Designing a minibinder against a MerR-type domain

A histidine, set on a strand just after a glycine-rich loop and followed by two arginines, is the most distinctive residue of this site. The target is an HTH merR-type domain-containing protein, possibly just one domain of it, and the binder has 74 residues. All structures and outcomes here are computed, with the modelled interface scored and nothing measured.

Target: MTAGTPLGRIDDDDYPAYTMGRAAEMLGTTPAFLRALGEARLITPLRSEGGHRRYSRYQLRIAARAREMVDQGTAIEAACRIIILEDQLEEAQRINEELRSGGAEASGDSSGSGRPAR

Starting binder: MKEEIKRLYEEYKAEGIADKAAARRFMERIKAADPDFEENLILSDLYYSAKWFYVGDEEYSEAYFDSLIAELDQ

Predicted starting complex, target first:
């Protein structure tokens, strides 16, 4: 078993493979910044049995988005809110597309459901 | 390897957890003992906690490090 990690976990973006200190180093930021993202509820890392934070690759990508915005002058709280809203918008758009496709599949001719919602 | 890391930690404790030079030595000794330390989550925590204390104002208690050492046996 390579590195003691199952192959499925290596491919899992949600697997908590990174410590806070390593995550901060990789992102060019600080542990304090990562804690602030948790306080803003943008990222909630898993905790080991000893209470130590563990981050996933997905969470590192989200943190990188926040860091870039803050580096460009956006206040951290605003950056977190923007990212949260962007993710909510993407989810809403995905749901709307599923409902439109499901309605079209279900009836073949469905009035109104083929038009984008606003 | 675990026994060596525990020995390095006892030396760090003896020098003082709040001593920045001791923290730097501890992180460097971990890396020297296991160049692949980042692949072990406990070694990664030990190393980077000492590093972030040394280069910044992140403070970690003896209890914090003791907890990591206790998990090393798991």
């Amino acid at each position: 078993m390579t590195a003691g990690t199952p192959l499925g976990r290596i491919d899992d973006d949600d697997y908590p493979a990174y410590t806070m200190g390593r995550a901060a180093e990789m992102l060019g930021t600080t542990p304090a910044f990562l804690r602030a993202l948790g306080e803003a509820r943008l990222i909630t890392p898993l905790r080991s049995e000893g209470g130590h934070r563990r981050y996933s690759r997905y969470q590192l990508r989200i943190a990188a988005r926040a860091r870039e915005m803050v580096d460009q002058g956006t206040a951290i709280e605003a950056a977190c809110r923007i990212i949260i809203l962007e993710d909510q918008l993407e989810e809403a758009q995905r749901i709307n597309e599923e409902l439109r496709s499901g309605g079209a599949e279900a009836s073949g001719d469905s009035s109104g459901s083929g038009r984008p919602a606003r | 390897m675990k026994e060596e890391i525990k020995r390095l930690y006892e030396e760090y404790k003896a020098e003082g957890i709040a001593d920045k030079a001791a923290a730097r030595r501890f992180m460097e000794r971990i890396k020297a003992a296991d160049p692949d330390f980042e692949e072990n989550l406990i070694l990664s925590d030990l190393y980077y906690s000492a590093k972030w204390f040394y280069v910044g104002d992140e403070e970690y208690s003896e209890a914090y490090f003791d907890s990591l050492i206790a998990e090393l046996d798991q």

The binder lays helix 3 across target T19 to E25, and helix 4 against target H52. Edits always name binder residues. Each mutant is made from, and compared with, the best design so far, called the reference.

1. D45L with E71L is strongly disfavored by the calculation. In the reference, D45 forms a salt bridge with target R54, and E71 hydrogen-bonds to the backbone of target G50. Leucine can do neither, which may be why the mutant has no reliable placement.

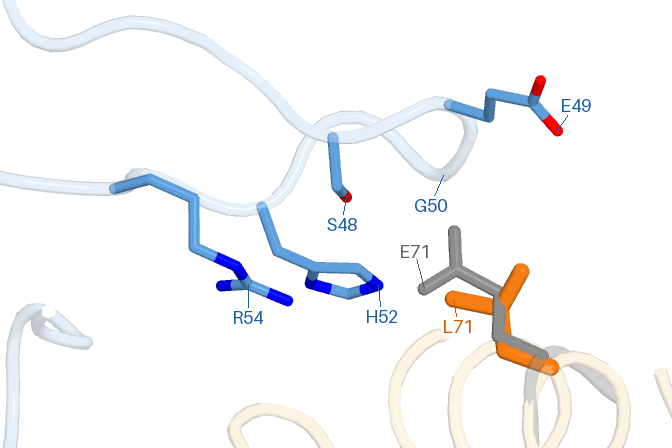
E71L overlaid on the reference pose near target G50, H52 and R54, with the old side chain gray, the new one orange and target residues blue. Only one of the repeated predictions is pictured each time, with dashes for its possible hydrogen bonds; the text follows the consensus of the predictions, so the two can differ.

2. L41T with Y64S scores far below the reference. L41 rests on target Y18, T19 and R54, and Y64 on target H52. Both replacements are smaller and more polar, so they probably cover these surfaces poorly. The binding mode becomes uncertain.

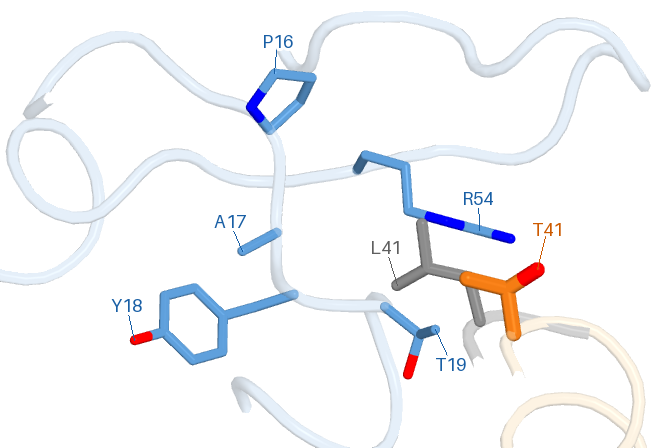
L41T beside target Y18, T19 and R54.

3. Y48Q with K51R makes predicted binding much weaker. The Y48 ring lies over target G21, R22 and E25, while K51 pairs with target E25. Arginine keeps the charge, so the lost ring is a tempting explanation, but without a dependable pose the edits cannot be separated.

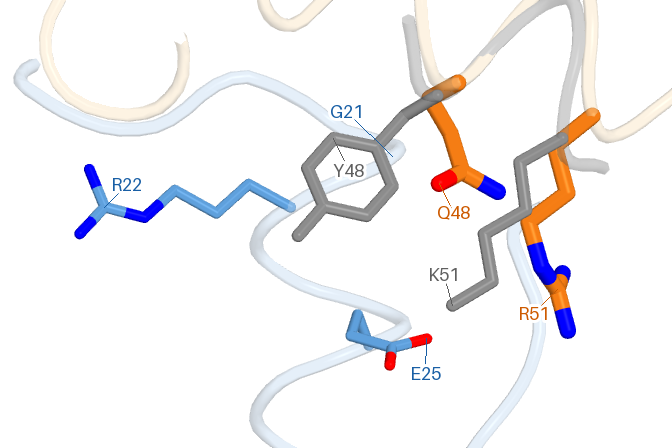
Y48Q and K51R overlaid on the reference pose near target G21, R22 and E25.

4. S67E with E71L is much less likely to bind, by the model. The binder's small S67 hydrogen-bonds to target H52, where glutamate may be too long, and leucine again removes the link to target G50. No convincing complex emerges.

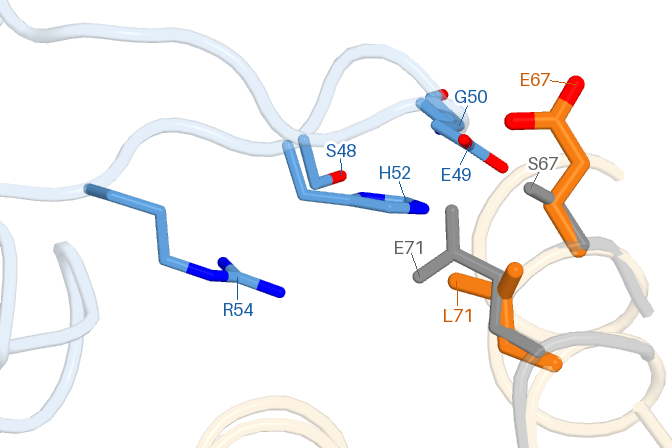
E71L and S67E overlaid on the reference pose near target G50 and H52.

5. L41K with E71F is far inferior by the score, and the binder's placement is unclear. Lysine brings positive charge to the packing site beside target R54, while phenylalanine cannot accept a hydrogen bond from the target G50 backbone. Either could be costly.

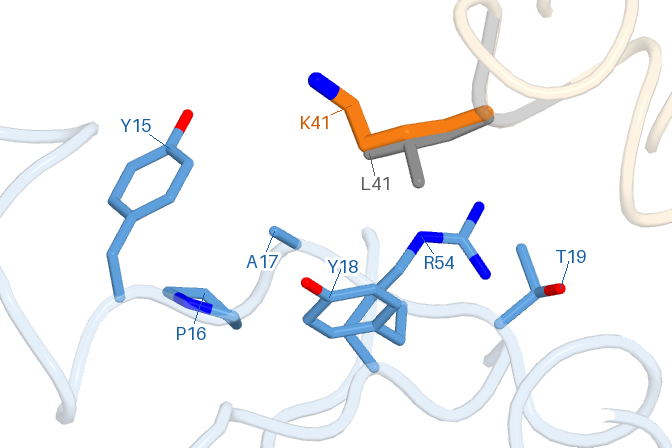
L41K overlaid on the reference pose near target Y18, T19 and R54.

6. The calculation heavily disfavors D45L with Y48W. Leucine gives up the salt bridge to target R54. Tryptophan stays aromatic but may be too broad for the tyrosine's place over target G21 and R22, though the prediction is too uncertain to show this.

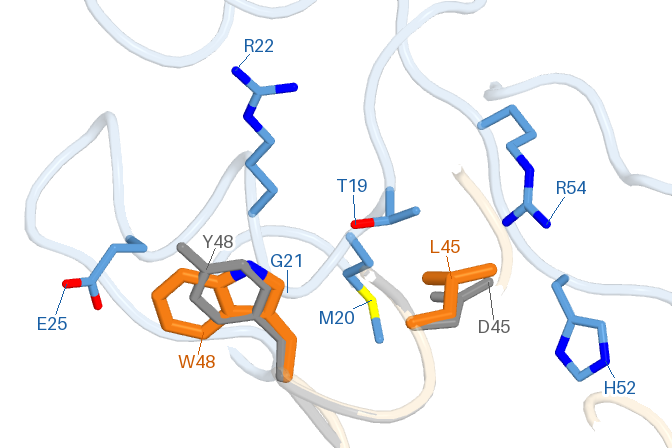
Y48W and D45L overlaid on the reference pose near target G21, R22 and R54.

7. With D45S and Y60V, predicted binding is much weaker and no trustworthy pose remains. The binder's Y60 only grazes target P31 in the reference, whereas D45 packs on target T19 and pairs with R54. Suspicion falls on the lost aspartate, without proof.

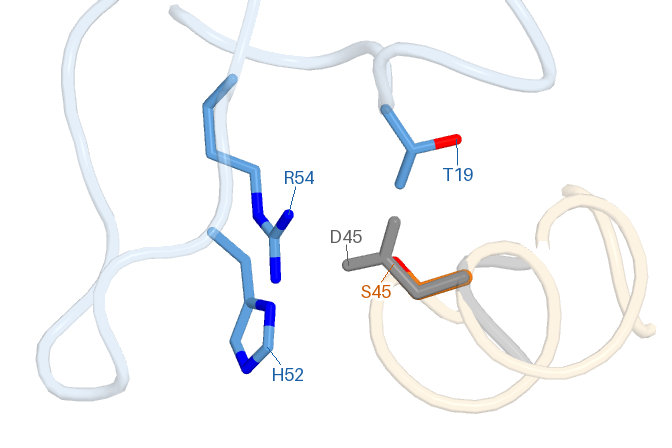
D45S overlaid on the reference pose near target T19 and R54.

8. D45N with K51E is far less likely to bind, by the model, which cannot settle on a pose. Asparagine keeps the shape of aspartate but offers target R54 no charge. Glutamate replaces the lysine facing target E25, presumably turning attraction into repulsion.

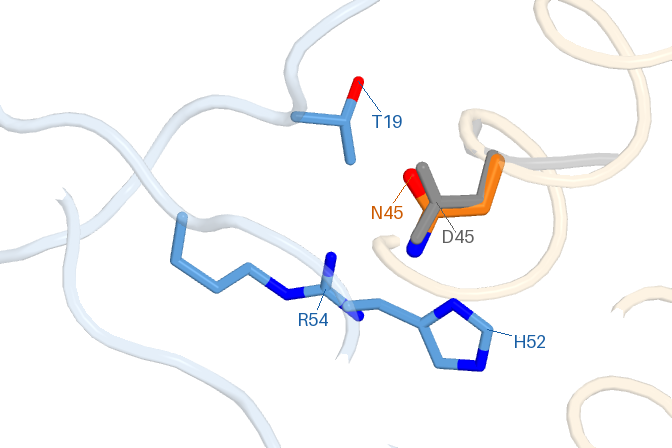
D45N overlaid on the reference pose near target T19 and R54.

9. E58D with L68V is favored by the calculation, and this mutant becomes the reference. E58 packed on target P31 and paired with R35; the shorter D58 hardly reaches that arginine. Instead, binder D57 and E59 both form salt bridges with it. V68 packs on target H52 as leucine did, while binder S44 stops packing on target T19. The rearranged acidic loop plausibly explains the gain, although neither edit is tested alone.

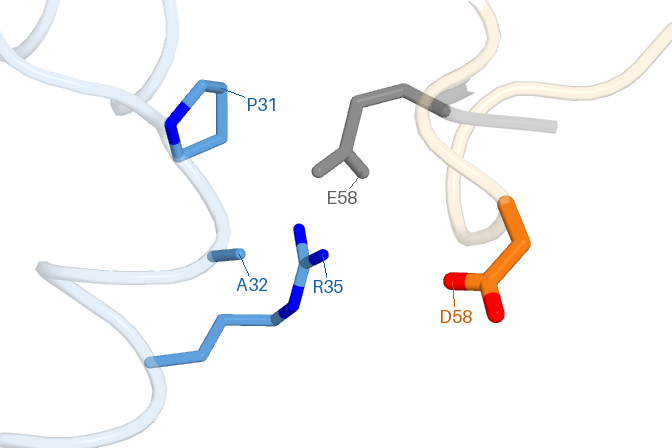
E58D beside target P31, A32 and R35.

10. D57N with Y64H is far inferior by the score. Asparagine removes the charge that D57 presents to target R35, and histidine offers target H52 a smaller, more polar ring than tyrosine. Both look like modest changes, yet the complex is no longer predicted with confidence.

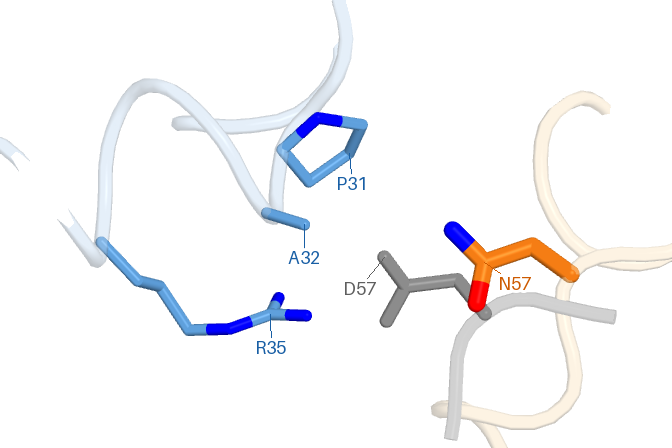
D57N overlaid on the reference pose near target P31 and R35.

11. I17L with V55L gives stronger predicted binding, and both edits carry forward into a new reference. Neither the loop position 17 nor the helix 3 position 55 holds a steady contact with the target, before or after. The contacts leave this gain unexplained; an effect on the binder's own packing is possible.

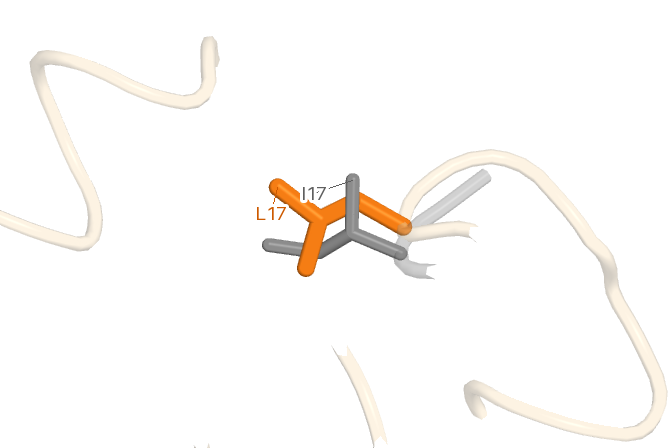
I17L, with no target residue near enough to draw.

12. L41Q with V68S is strongly disfavored by the calculation. In the reference, L41 covers target A17, Y18, T19 and R54, and V68 leans on target H52. Polar replacements probably weaken both packing sites, and the binder finds no definite position.

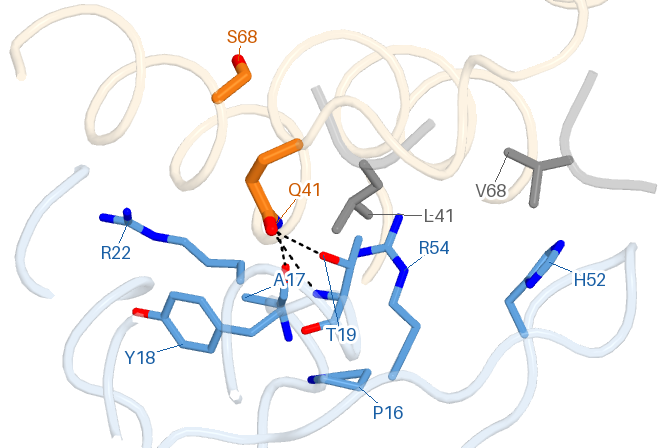
L41Q and V68S near target Y18, T19, R54 and H52.

13. L41F with E59T is inferior by the score. F41 keeps most of the leucine's packing but misses target Y18. T59 packs on target M20, P31 and R35 and hydrogen-bonds to R35, but the glutamate's salt bridges to R35 and R53 are gone. Binder D57 also leaves target R35 for A32, and Y60 comes off target M20. The new neutral contacts apparently do not repay these losses.

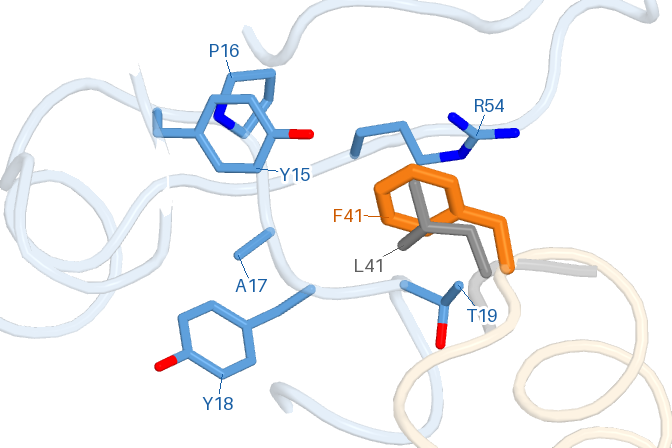
L41F beside target A17, Y18, T19 and R54.

14. Y60F with E71I makes predicted binding far weaker, with no reliable pose. In this reference, Y60 packs on target M20 and P31, which phenylalanine should also manage. E71 hydrogen-bonds to target S48, H52 and the G50 backbone, and pairs with R54. Isoleucine can make none of those bonds, so it is the likelier cause.

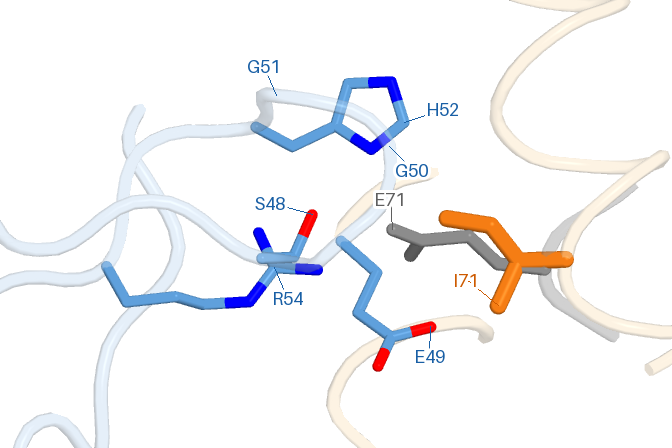
E71I overlaid on the reference pose near target S48, G50, H52 and R54.

15. Y60W with Q74R is much less likely to bind, by the model. W60 adds target G21 to its packing on M20 and P31, and R74 forms a salt bridge with target E49, which glutamine only brushed. Meanwhile, target T19 loses its packing with binder L41 and its hydrogen bond with binder S44. Local gains may come at the price of a poorly seated helix 3.

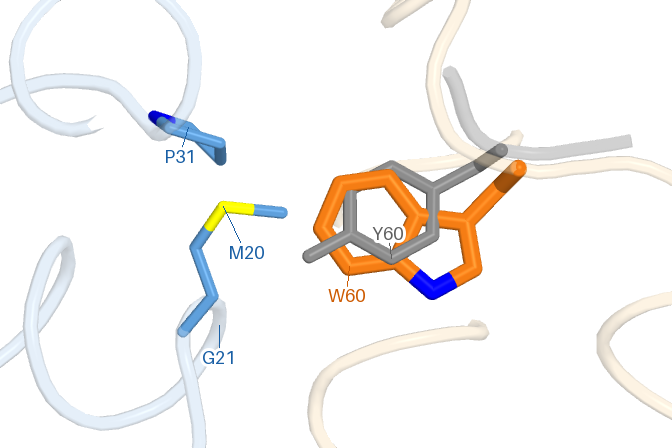
Y60W beside target M20, G21 and P31.

16. The score ranks K51Q with E59T as far inferior. K51 paired with target E25, and E59 with target R35 and R53; neither neutral replacement keeps a steady contact. Binder D57 loses its salt bridge to target R35 as well, consistent with these charges helping to hold the binder in place.

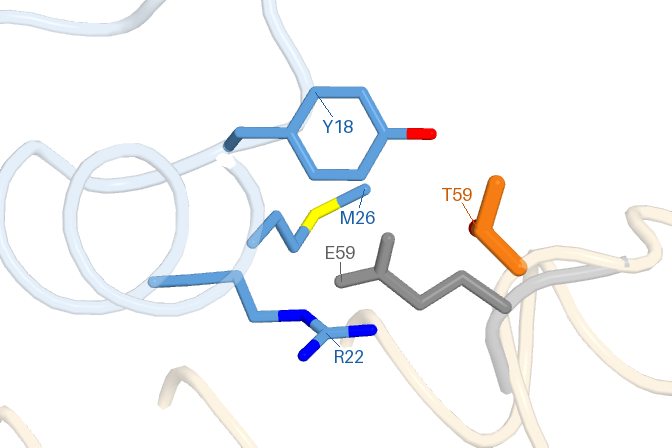
E59T, with the old binder overlaid on the new pose, near target Y18, R22 and M26.

17. E59A with S67A is heavily disfavored by the calculation. A59 still packs on target R35 but cannot form salt bridges, and A67 lacks the hydroxyl that bonded to target H52. Binder D58 picks up target R35 and D57 bonds to the target A32 backbone, evidently without compensating. Binder L41 and S44 again lose their contacts with target T19.

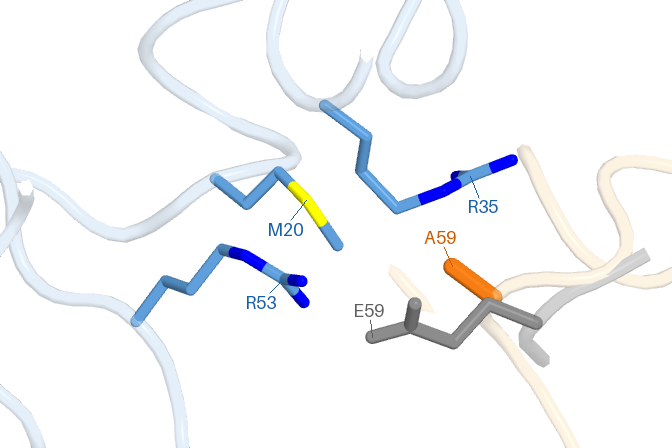
E59A beside target M20, R35 and R53.

18. L41P with Y60R leaves predicted binding much weaker and the pose unresolved. Proline removes the leucine's packing around target Y18 and T19 and may distort helix 3. Arginine puts a charge where the tyrosine ring met nonpolar target M20 and P31.

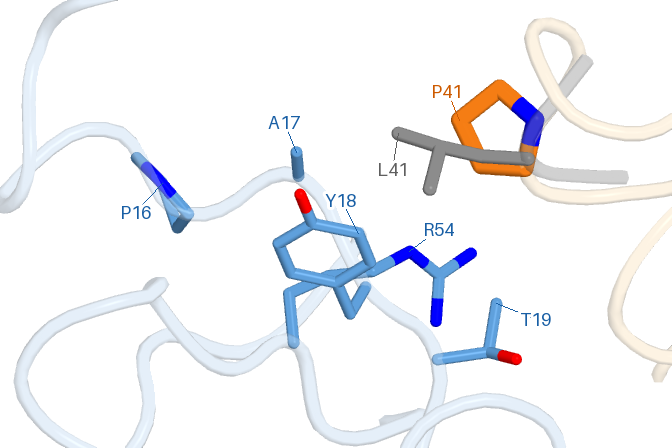
L41P beside target Y18, T19 and R54.

19. A21E with F53Y is about level by the score, so the reference stays. These positions, in helices 2 and 3, have no lasting target contact in either form. Binder L41 stops packing on target T19, which suggests that losing this contact need not be costly by itself.

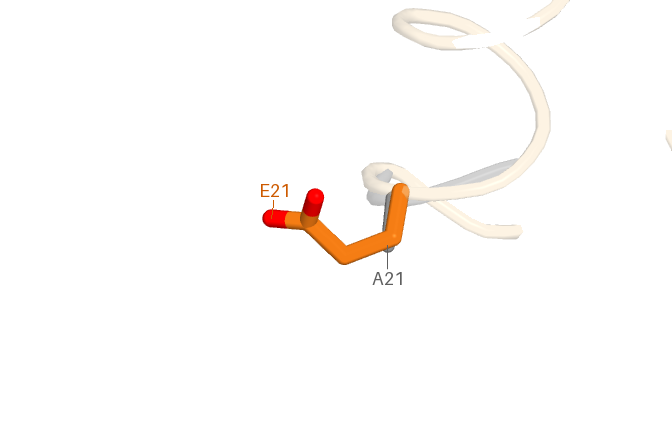
A21E, with no target residue near enough to draw.

The best design overall is mutant 11, which carries I17L, V55L, E58D and L68V. It is far superior to the start by the score, and its interface is predicted with confidence.

Final binder: MKEEIKRLYEEYKAEGLADKAAARRFMERIKAADPDFEENLILSDLYYSAKWFYLGDDEYSEAYFDSVIAELDQ

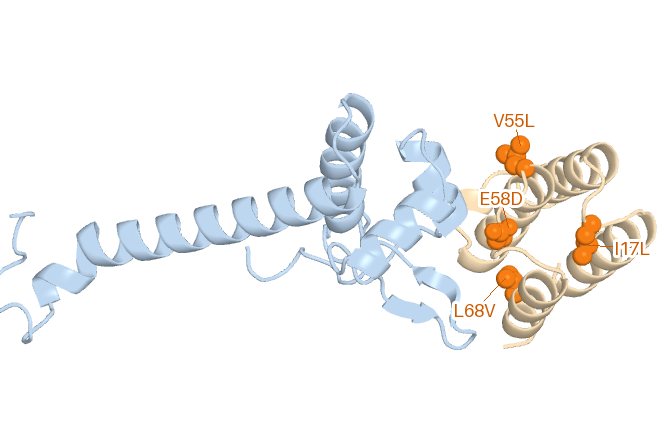
The final complex, with the target pale blue, the binder pale orange and side chains that differ from the start as orange spheres.

Because edits come in pairs, the preference at any one position is an inference. The predictions favor acidic side chains facing the target's arginines: binder D45 and E71 at R54, D57 and E59 at R35, and E59 at R53. E71 also ties into the target's S48 to H52 segment, and binder K51 complements target E25.

Between these charges, the predictions favor fitted packing: leucine at binder 41 over target A17 to T19, tyrosine at 48 over G21 and R22, and tyrosine at 60 on M20 and P31. Target H52 is best served by the binder's Y64 ring, a small hydrogen-bonding S67 and a nonpolar V68. Binder E38 at target R22, S44 at T19 and W52 between G21 and P31 also carry the interface, but are never varied.

The changes to avoid, by the model, are neutralizing the paired charges, making the packing residues polar, and enlarging side chains just to add contacts. The favored changes are conservative ones, in the acidic loop, at position 68 and away from the interface.